A minibinder for PatD, substitution by substitution

Our target is the heterocyst frequency control protein PatD from an unclassified Limnothrix, possibly a single domain of it: MQSPDSISENASNSEKAALGSLEPADNGSLSDQGYEKLRLTLECFELRLQAATQPPADLNEVLADLRVAVTGLAEGSGLEQSLQVEIYKQLRLLETDWAFLRMARQPATFAQRRSTMQERLKLLQSYCAHGQTLAAGEGAIAPD

Our starting design is a minibinder of 64 residues: MNKREELKKMMKEQRKKTAKELKKYEEELEKFIKSNSDEKKIREIYEVLKELFELIYFLKKFSN

Structure prediction before any mutation:
């Protein structure tokens, strides 16, 4: 919940093995599964929201799953860490959108808020795809 | 420009947009407060906006 950027002190608190050891076999596989879980959860959210004309009751549970997926990402470093902070900020804005959606009393207001949430989900999907690329250690990104 | 630089640029532009969105959300919350809307939902939104303002403030301090 707190800002991830200020957490670097906690990561080094009692740990001798700095995250600089990127060559261990856990580099792409574990991080890929974290972002894949996030991607699938975002898809679920998108589907539940797509045809909604009233706040879907089960969206609270999907949003909680999103929060777990975001906060459960293996902490990255450098650019990936910056991206993870941006993902967290967008999650918090999505939670705010959801609260506003539940307060919408007119169909036009509901539809406008739903559209804002859909755009944010698209952004989150894009961030998730970039996260998967960064976690895979593809620093020399192969364009083809 | 490679994918890493594209992402950096995208995030930089998005940070500007997010700051503007947050100000708009604050204004929307004030309208709900004046309309005497659901106090519990208003409180929930207020706490999230407070956290986001603090987080954005931290990032601006470090990203310069």
């Amino acid at each position: 919940m707190q800002s991830p950027d200020s957490i670097s002190e906690n990561a080094s608190n009692s740990e001798k093995a700095a995250l600089g050891s990127l060559e261990p076999a856990d580099n792409g596989s574990l991080s890929d599964q974290g972002y894949e879980k996030l991607r699938l959860t975002l898809e679920c959210f998108e589907l539940r929201l797509q045809a909604a004309t009233q706040p879907p009751a089960d969206l609270n549970e999907v949003l909680a799953d999103l929060r777990v997926a975001v906060t459960g990402l293996a902490e990255g470093s450098g650019l990936e860490q910056s991206l993870q902070v941006e993902i967290y900020k967008q999650l918090r804005l999505l939670e705010t959108d959801w609260a506003f959606l539940r307060m919408a009393r007119q169909p036009a207001t509901f539809a406008q808020r739903r559209s804002t949430m859909q755009e944010r989900l698209k952004l989150l999907q894009s961030y998730c795809a970039h996260g998967q690329t960064l976690a895979a250690g593809e620093g020399a990104i192969a364009p083809d | 420009m490679n994918k890493r630089e594209e992402l950096k640029k995208m995030m930089k532009e998005q940070r500007k947009k997010t700051a503007k969105e947050l100000k708009k959300y604050e204004e929307e919350l004030e309208k709900f407060i004046k309309s005497n809307s659901d106090e519990k939902k208003i409180r929930e939104i207020y706490e999230v906006l407070k956290e986001l303002f603090e987080l954005i403030y931290f990032l601006k301090k470090f990203s310069n």

The site on PatD is helical. It offers nonpolar side chains, including Leu79, Leu83, Leu93, Phe100 and Met103, among charged ones such as Glu86, Lys89, Arg92, Arg102, Arg113 and Arg120. The binder meets it with two helices joined by a loop. All structures and binding changes here are computational predictions, not observations. Each round is compared with the baseline, the best design so far.

Round 1 makes Lys41Ile, early in the binder's second helix, and it is predicted to be advantageous. Lysine lies against PatD's Arg102 and Met103, whereas isoleucine meets its Ala99 and Met103. A nonpolar side chain probably suits this patch better than a positive charge beside an arginine. Ile41 joins the baseline.

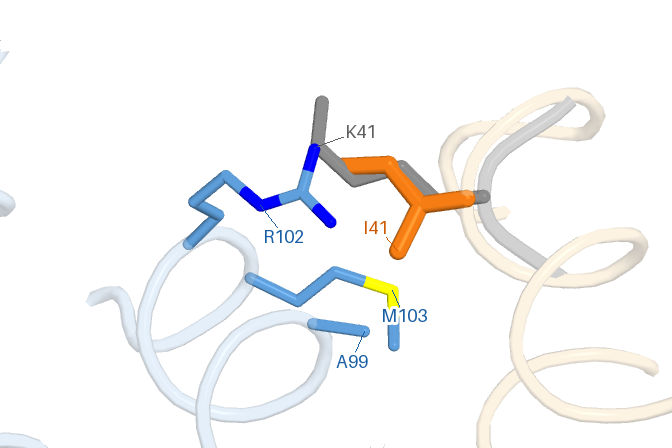
Lys41Ile is shown with PatD's Ala99, Arg102 and Met103, with the old side chain gray, the new one orange and target residues blue. Dashes in these pictures mark polar contacts in a single prediction; the text follows the consensus of the predictions, so the two can differ.

Round 2 tries Met10Phe in the first helix, and the prediction is neutral. The ring keeps methionine's contact with the target's Tyr127 and reaches its Leu123, but binder Leu7 loses touch with that tyrosine. These effects may cancel, and Met10 stays.

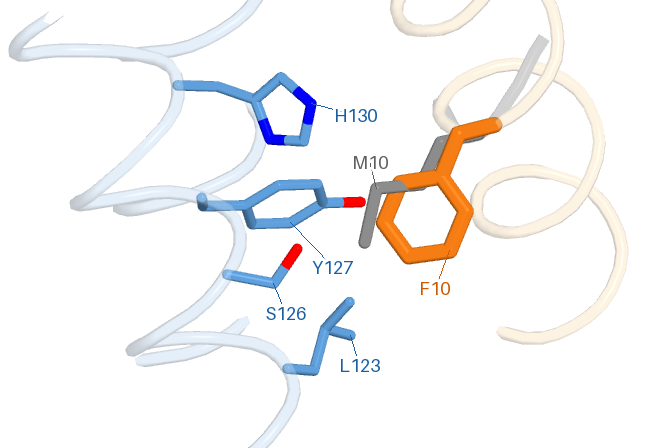
Met10Phe appears beside PatD's Leu123, Ser126, Tyr127 and His130.

Round 3, Arg15Asn/Val48Leu, brings a predicted gain. On the first helix, Arg15 forms a salt bridge with PatD's Glu86 but sits near its positive Lys89. Asparagine gives up the bridge and hydrogen bonds to that lysine. On the second helix, position 48 shifts from the target's Arg92 to its Glu95 and Thr96. Less repulsion or the longer reach of leucine could outweigh the contacts lost elsewhere, but we cannot assign the credit. Both substitutions carry forward.

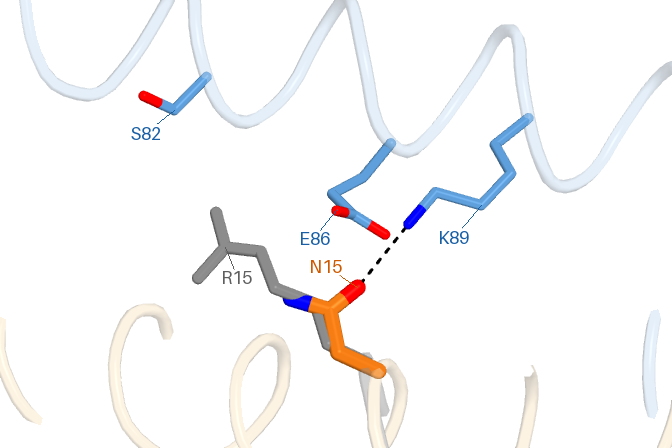
Arg15Asn is drawn with PatD's Ser82, Glu86 and Lys89.

In round 4, Glu28Gln in the first helix is predicted to be harmless, without a gain. Either side chain rests against the target's Phe100, and the salt bridge to its Arg113 becomes a hydrogen bond. A neutral polar partner seems sufficient. The baseline keeps Glu28.

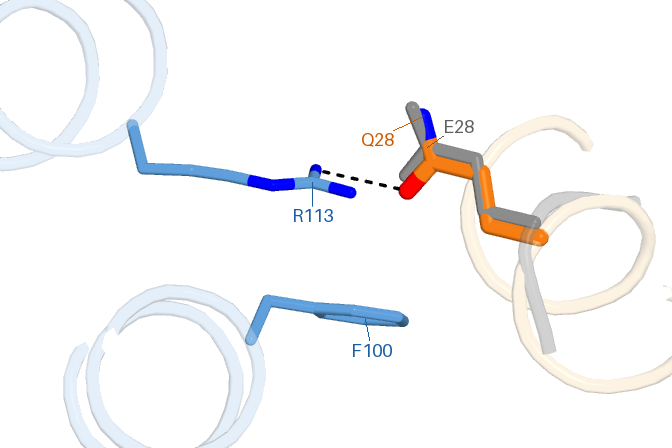
Glu28Gln is shown with PatD's Phe100 and Arg113.

Round 5 puts Ser37Asp in the loop, with no real predicted change. Serine has no lasting partner, while aspartate touches PatD's Met103 and forms a salt bridge with its Arg105. These added contacts do not explain the flat result, and Ser37 remains.

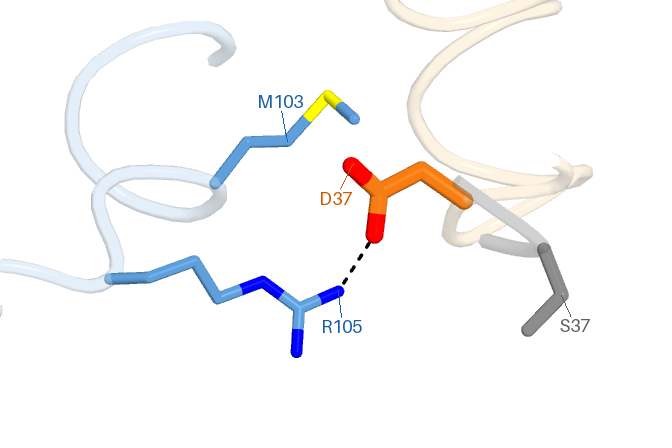
Ser37Asp appears with PatD's Met103 and Arg105.

Round 6 combines Ser35Ala/Leu52Ile and is predicted to be helpful. Position 35, at the end of the first helix, has no stable target contact either way, though alanine generally favors a helix. In the second helix, isoleucine retains leucine's contacts with PatD's Arg92 and Leu93 but leaves its Lys89, which now touches and hydrogen bonds to binder Thr18. Either helix stability or this rearrangement could be responsible. Both substitutions enter the baseline.

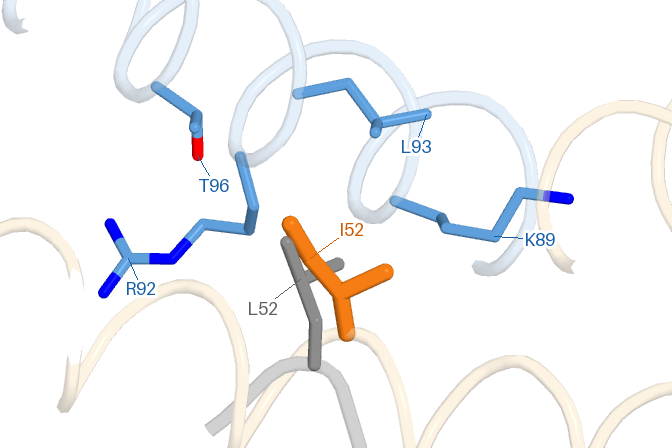
Leu52Ile is drawn among PatD's Lys89, Arg92, Leu93 and Thr96.

Round 7 makes Arg4Lys near the start of the first helix, and it is predicted to be tolerated. Lysine preserves the charge and the contact with the target's Leu79, and also reaches its Leu134, to no clear benefit. We keep Arg4.

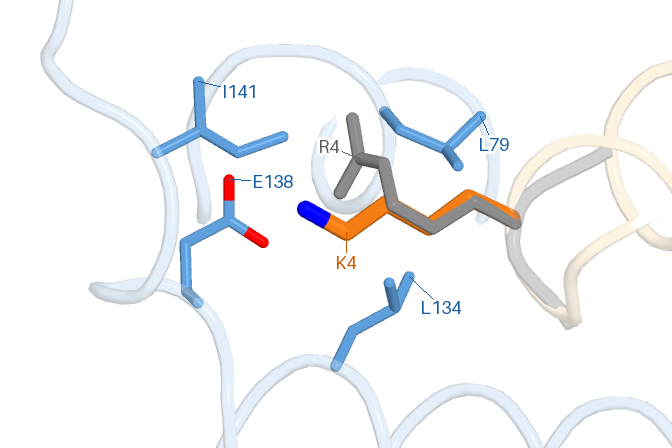
Arg4Lys is shown with PatD's Leu79, Leu134, Glu138 and Ile141.

With Glu28Gln/Ile56Asn, round 8 leaves the prediction about level. Gln28 again hydrogen bonds to PatD's Arg113. In the second helix, Ile56 only grazes the target's Lys89, while asparagine hydrogen bonds to it. Binder Asn15 loses its own bond to that lysine, so this may simply be an exchange of partners. Neither substitution is kept.

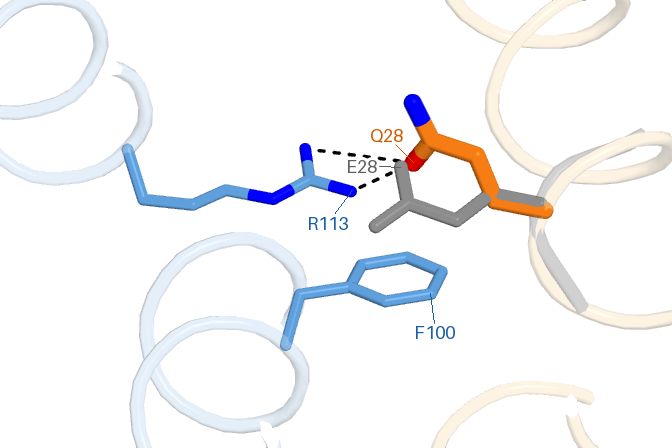
Glu28Gln appears beside PatD's Phe100 and Arg113.

Round 9, Glu21Leu/Glu28Gln, is predicted to be harmless but no better. Both first-helix positions surrender salt bridges: Leu21 merely brushes PatD's Arg120 and Leu93, and Gln28 hydrogen bonds to its Arg113. Neither charge pair appears essential. The baseline stands.

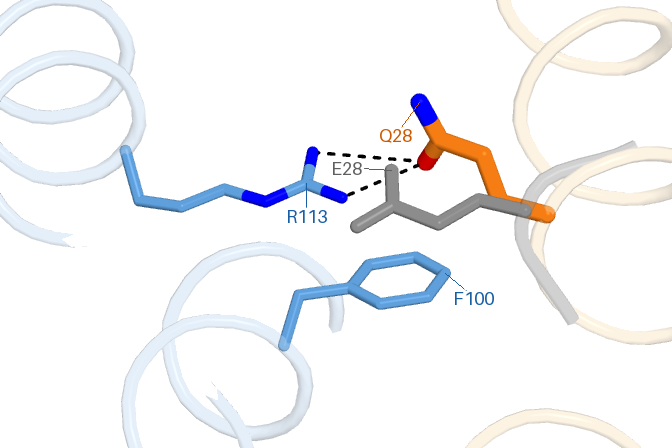
Glu28Gln is drawn against PatD's Phe100 and Arg113.

Round 10 takes Ile56Asn alone, with a neutral prediction. Once more Asn56 gains a hydrogen bond to the target's Lys89 as binder Asn15 loses one, which supports the idea of an even trade. Ile56 stays.

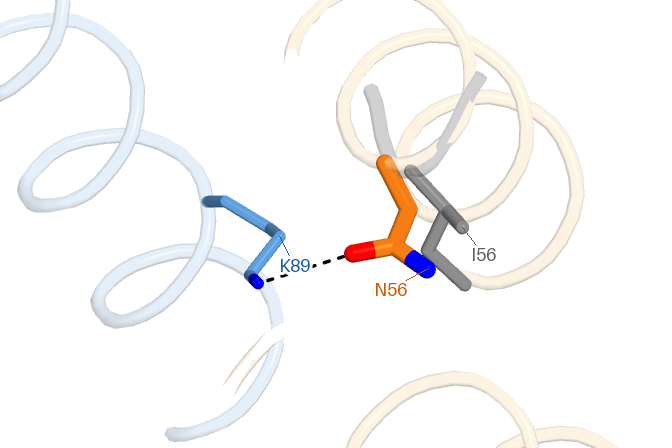
Ile56Asn is shown with PatD's Lys89.

Round 11 places Asp38Met in the loop, and the predicted loss is large. Neither side chain holds on to PatD, so direct contacts offer no explanation. Aspartate just ahead of a helix often caps it, and losing such a cap might disturb the binder's shape, but that is conjecture. We retain Asp38.

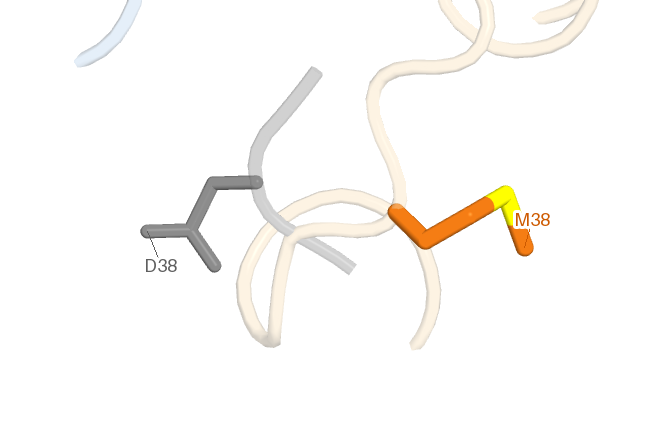
Asp38Met is shown with the old binder overlaid on the new pose and no target residue close enough to draw.

Round 12 returns to Glu28Gln, and predicted binding hardly moves. Glutamine still lies against PatD's Phe100, but this time no hydrogen bond replaces the salt bridge to its Arg113. Even that bond seems dispensable. The baseline is unchanged.

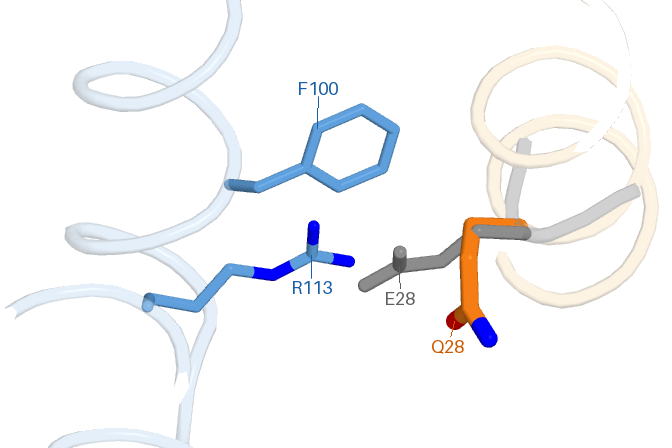
Glu28Gln appears with PatD's Phe100 and Arg113.

In round 13, Leu48Met/Ile52Ala in the second helix is predicted to be severely damaging. Methionine keeps contact with the target's Glu95 and Thr96, alanine scarcely reaches its Leu93, and both positions let go of its Arg92. Shrinking a central side chain probably leaves the interface poorly filled, although the methionine may share the blame. Both are discarded.

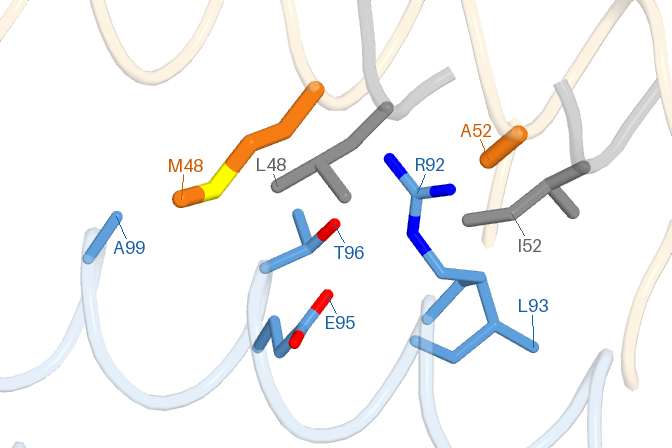
Leu48Met/Ile52Ala is drawn with PatD's Arg92, Leu93, Glu95, Thr96 and Ala99.

Round 14, Lys3Ser/Asp38Met, gives a large predicted loss. Position 3, in the first helix, only skims PatD's His130 and Thr133 with either side chain. Met38 now reaches the target's Met103, while binder Thr18 loses its contacts with the target's Lys89 and Leu93. Given round 11, the loop substitution is the likelier cause. Neither goes forward.

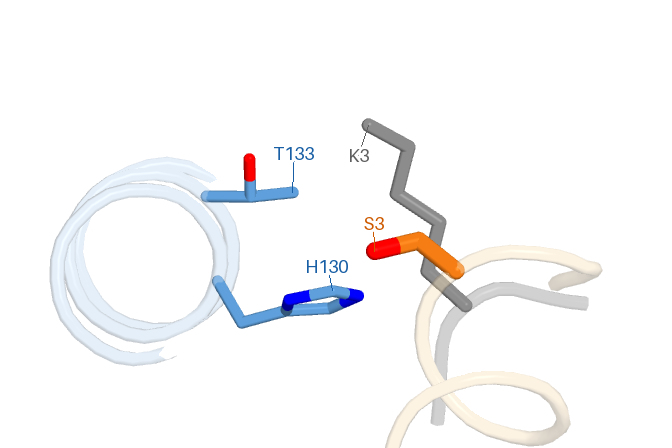
Lys3Ser is shown near PatD's His130 and Thr133.

Round 15 pairs Ser37Asp/Asn64Val, which is predicted to be tolerated. Aspartate firms up serine's faint contact with PatD's Met103 and again bridges to its Arg105. Position 64, the binder's C-terminus, has no steady partner before or after. With no clear gain, the baseline holds.

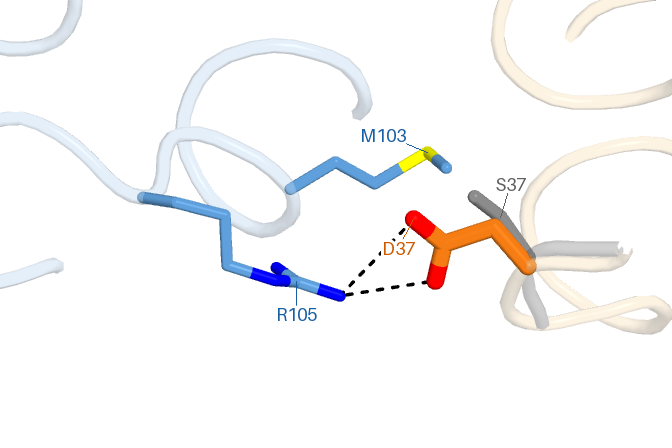
Ser37Asp is drawn beside PatD's Met103 and Arg105.

Round 16 makes Glu6Gln/Leu55Pro, and it is predicted to be very harmful. Position 6, in the first helix, loses only a glancing contact with the target's His130. Leu55 rests against PatD's Tyr88 and Lys89, and proline engages neither. Proline also lacks the backbone NH that would help hold the second helix together, making it the main suspect, though it is not tested alone. We keep neither.

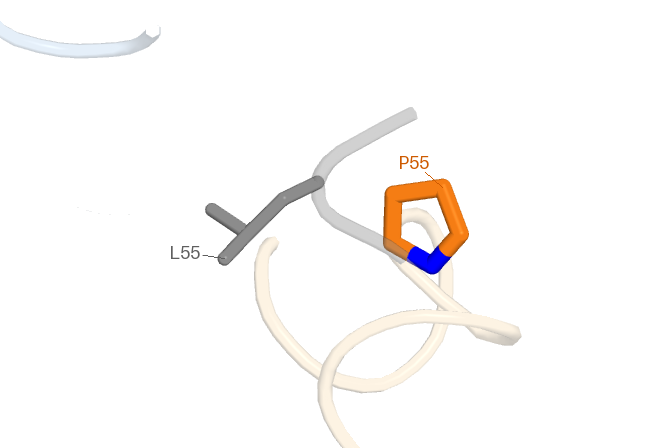
Leu55Pro is shown with the old binder overlaid on the new pose and no target residue near enough to draw.

For round 17, Arg4Lys/Met10Leu, the prediction is essentially unchanged. Both positions keep their partners, while Lys4 adds PatD's Leu134 and Leu10 adds its Leu123. As in rounds 2 and 7, extra contact at this end of the first helix seems to buy little. Neither is adopted.

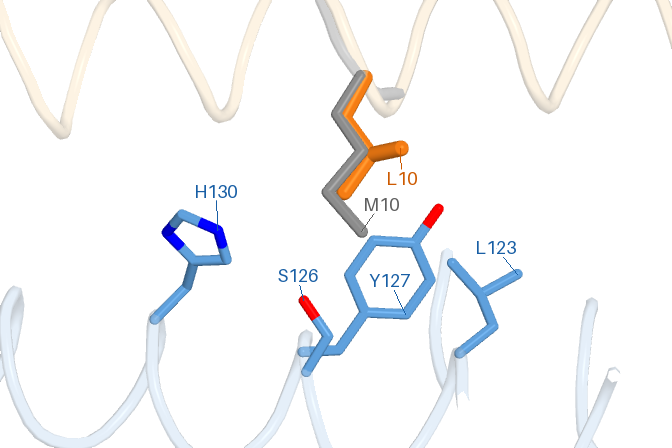
Met10Leu appears with PatD's Leu123, Ser126, Tyr127 and His130.

Round 18 tries Ser37Asp on the current baseline, with neither predicted gain nor loss. Serine grazes the target's Met103, and aspartate here makes no lasting contact. Its earlier salt bridge may be fleeting, which would fit all three neutral results. Ser37 stays.

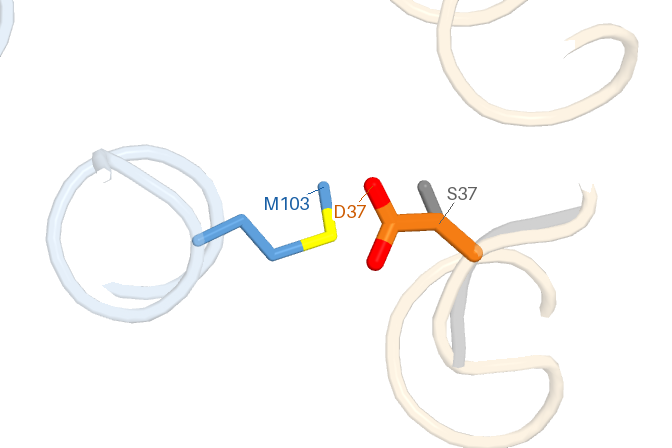
Ser37Asp is shown near PatD's Met103.

Round 19, Arg4Lys/Phe58Tyr, is predicted to be harmless, with no advantage. Lys4 again touches PatD's Leu134 as well as its Leu79. Late in the second helix, either ring lies against the target's Val85, so the added hydroxyl appears to matter little. The baseline remains.

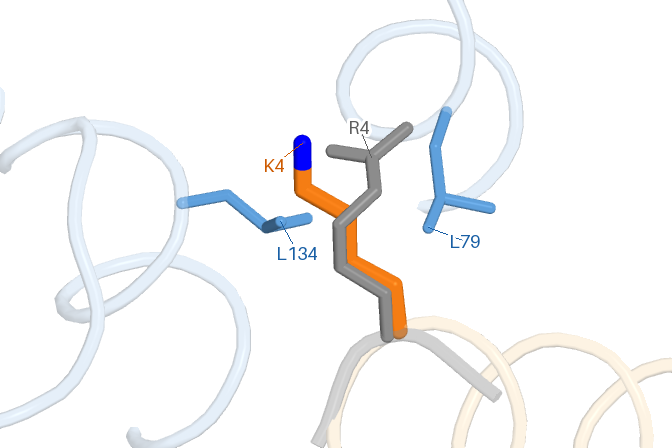
Arg4Lys is drawn with PatD's Leu79 and Leu134.

The best design overall is therefore the one from round 6. It carries Arg15Asn/Ser35Ala/Lys41Ile/Val48Leu/Leu52Ile, for a large predicted gain over the start, and its interface is modelled with confidence.

Here is its sequence: MNKREELKKMMKEQNKKTAKELKKYEEELEKFIKANSDEKIIREIYELLKEIFELIYFLKKFSN

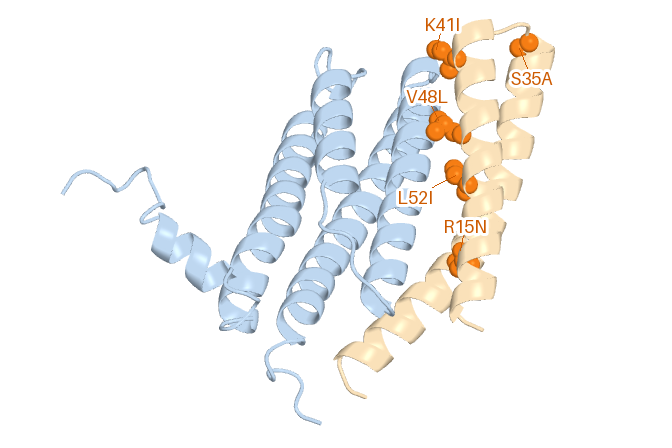
The whole complex shows PatD in pale blue and the binder in pale orange, with side chains that differ from the start as orange spheres.

So what does PatD want from a binder? The predictions favor a well-filled nonpolar face on the second helix: Ile41 against the target's Ala99 and Met103, Leu48 and Ile52 around its Arg92, Leu93 and Thr96, and Leu55 against its Tyr88 and Lys89. They also favor a design with neutral polar Asn15 and Thr18 beside that lysine. Of the substitutions kept, only Lys41Ile shows its benefit in isolation.

On the binder's first helix, Leu7, Met11, Tyr25 and Phe32 supply further nonpolar contact, and Tyr25 hydrogen bonds to PatD's Asp97 and Arg120, although these positions are never varied. The acids at binder positions 21 and 28 appear replaceable, and added contacts at 4, 10, 37 and 56 bring no clear predicted gain. The predictions argue against a positive charge at 41, alanine at 52 together with methionine at 48, and probably proline at 55. They also favor keeping aspartate over methionine at loop position 38, even though that aspartate has no steady contact with the target.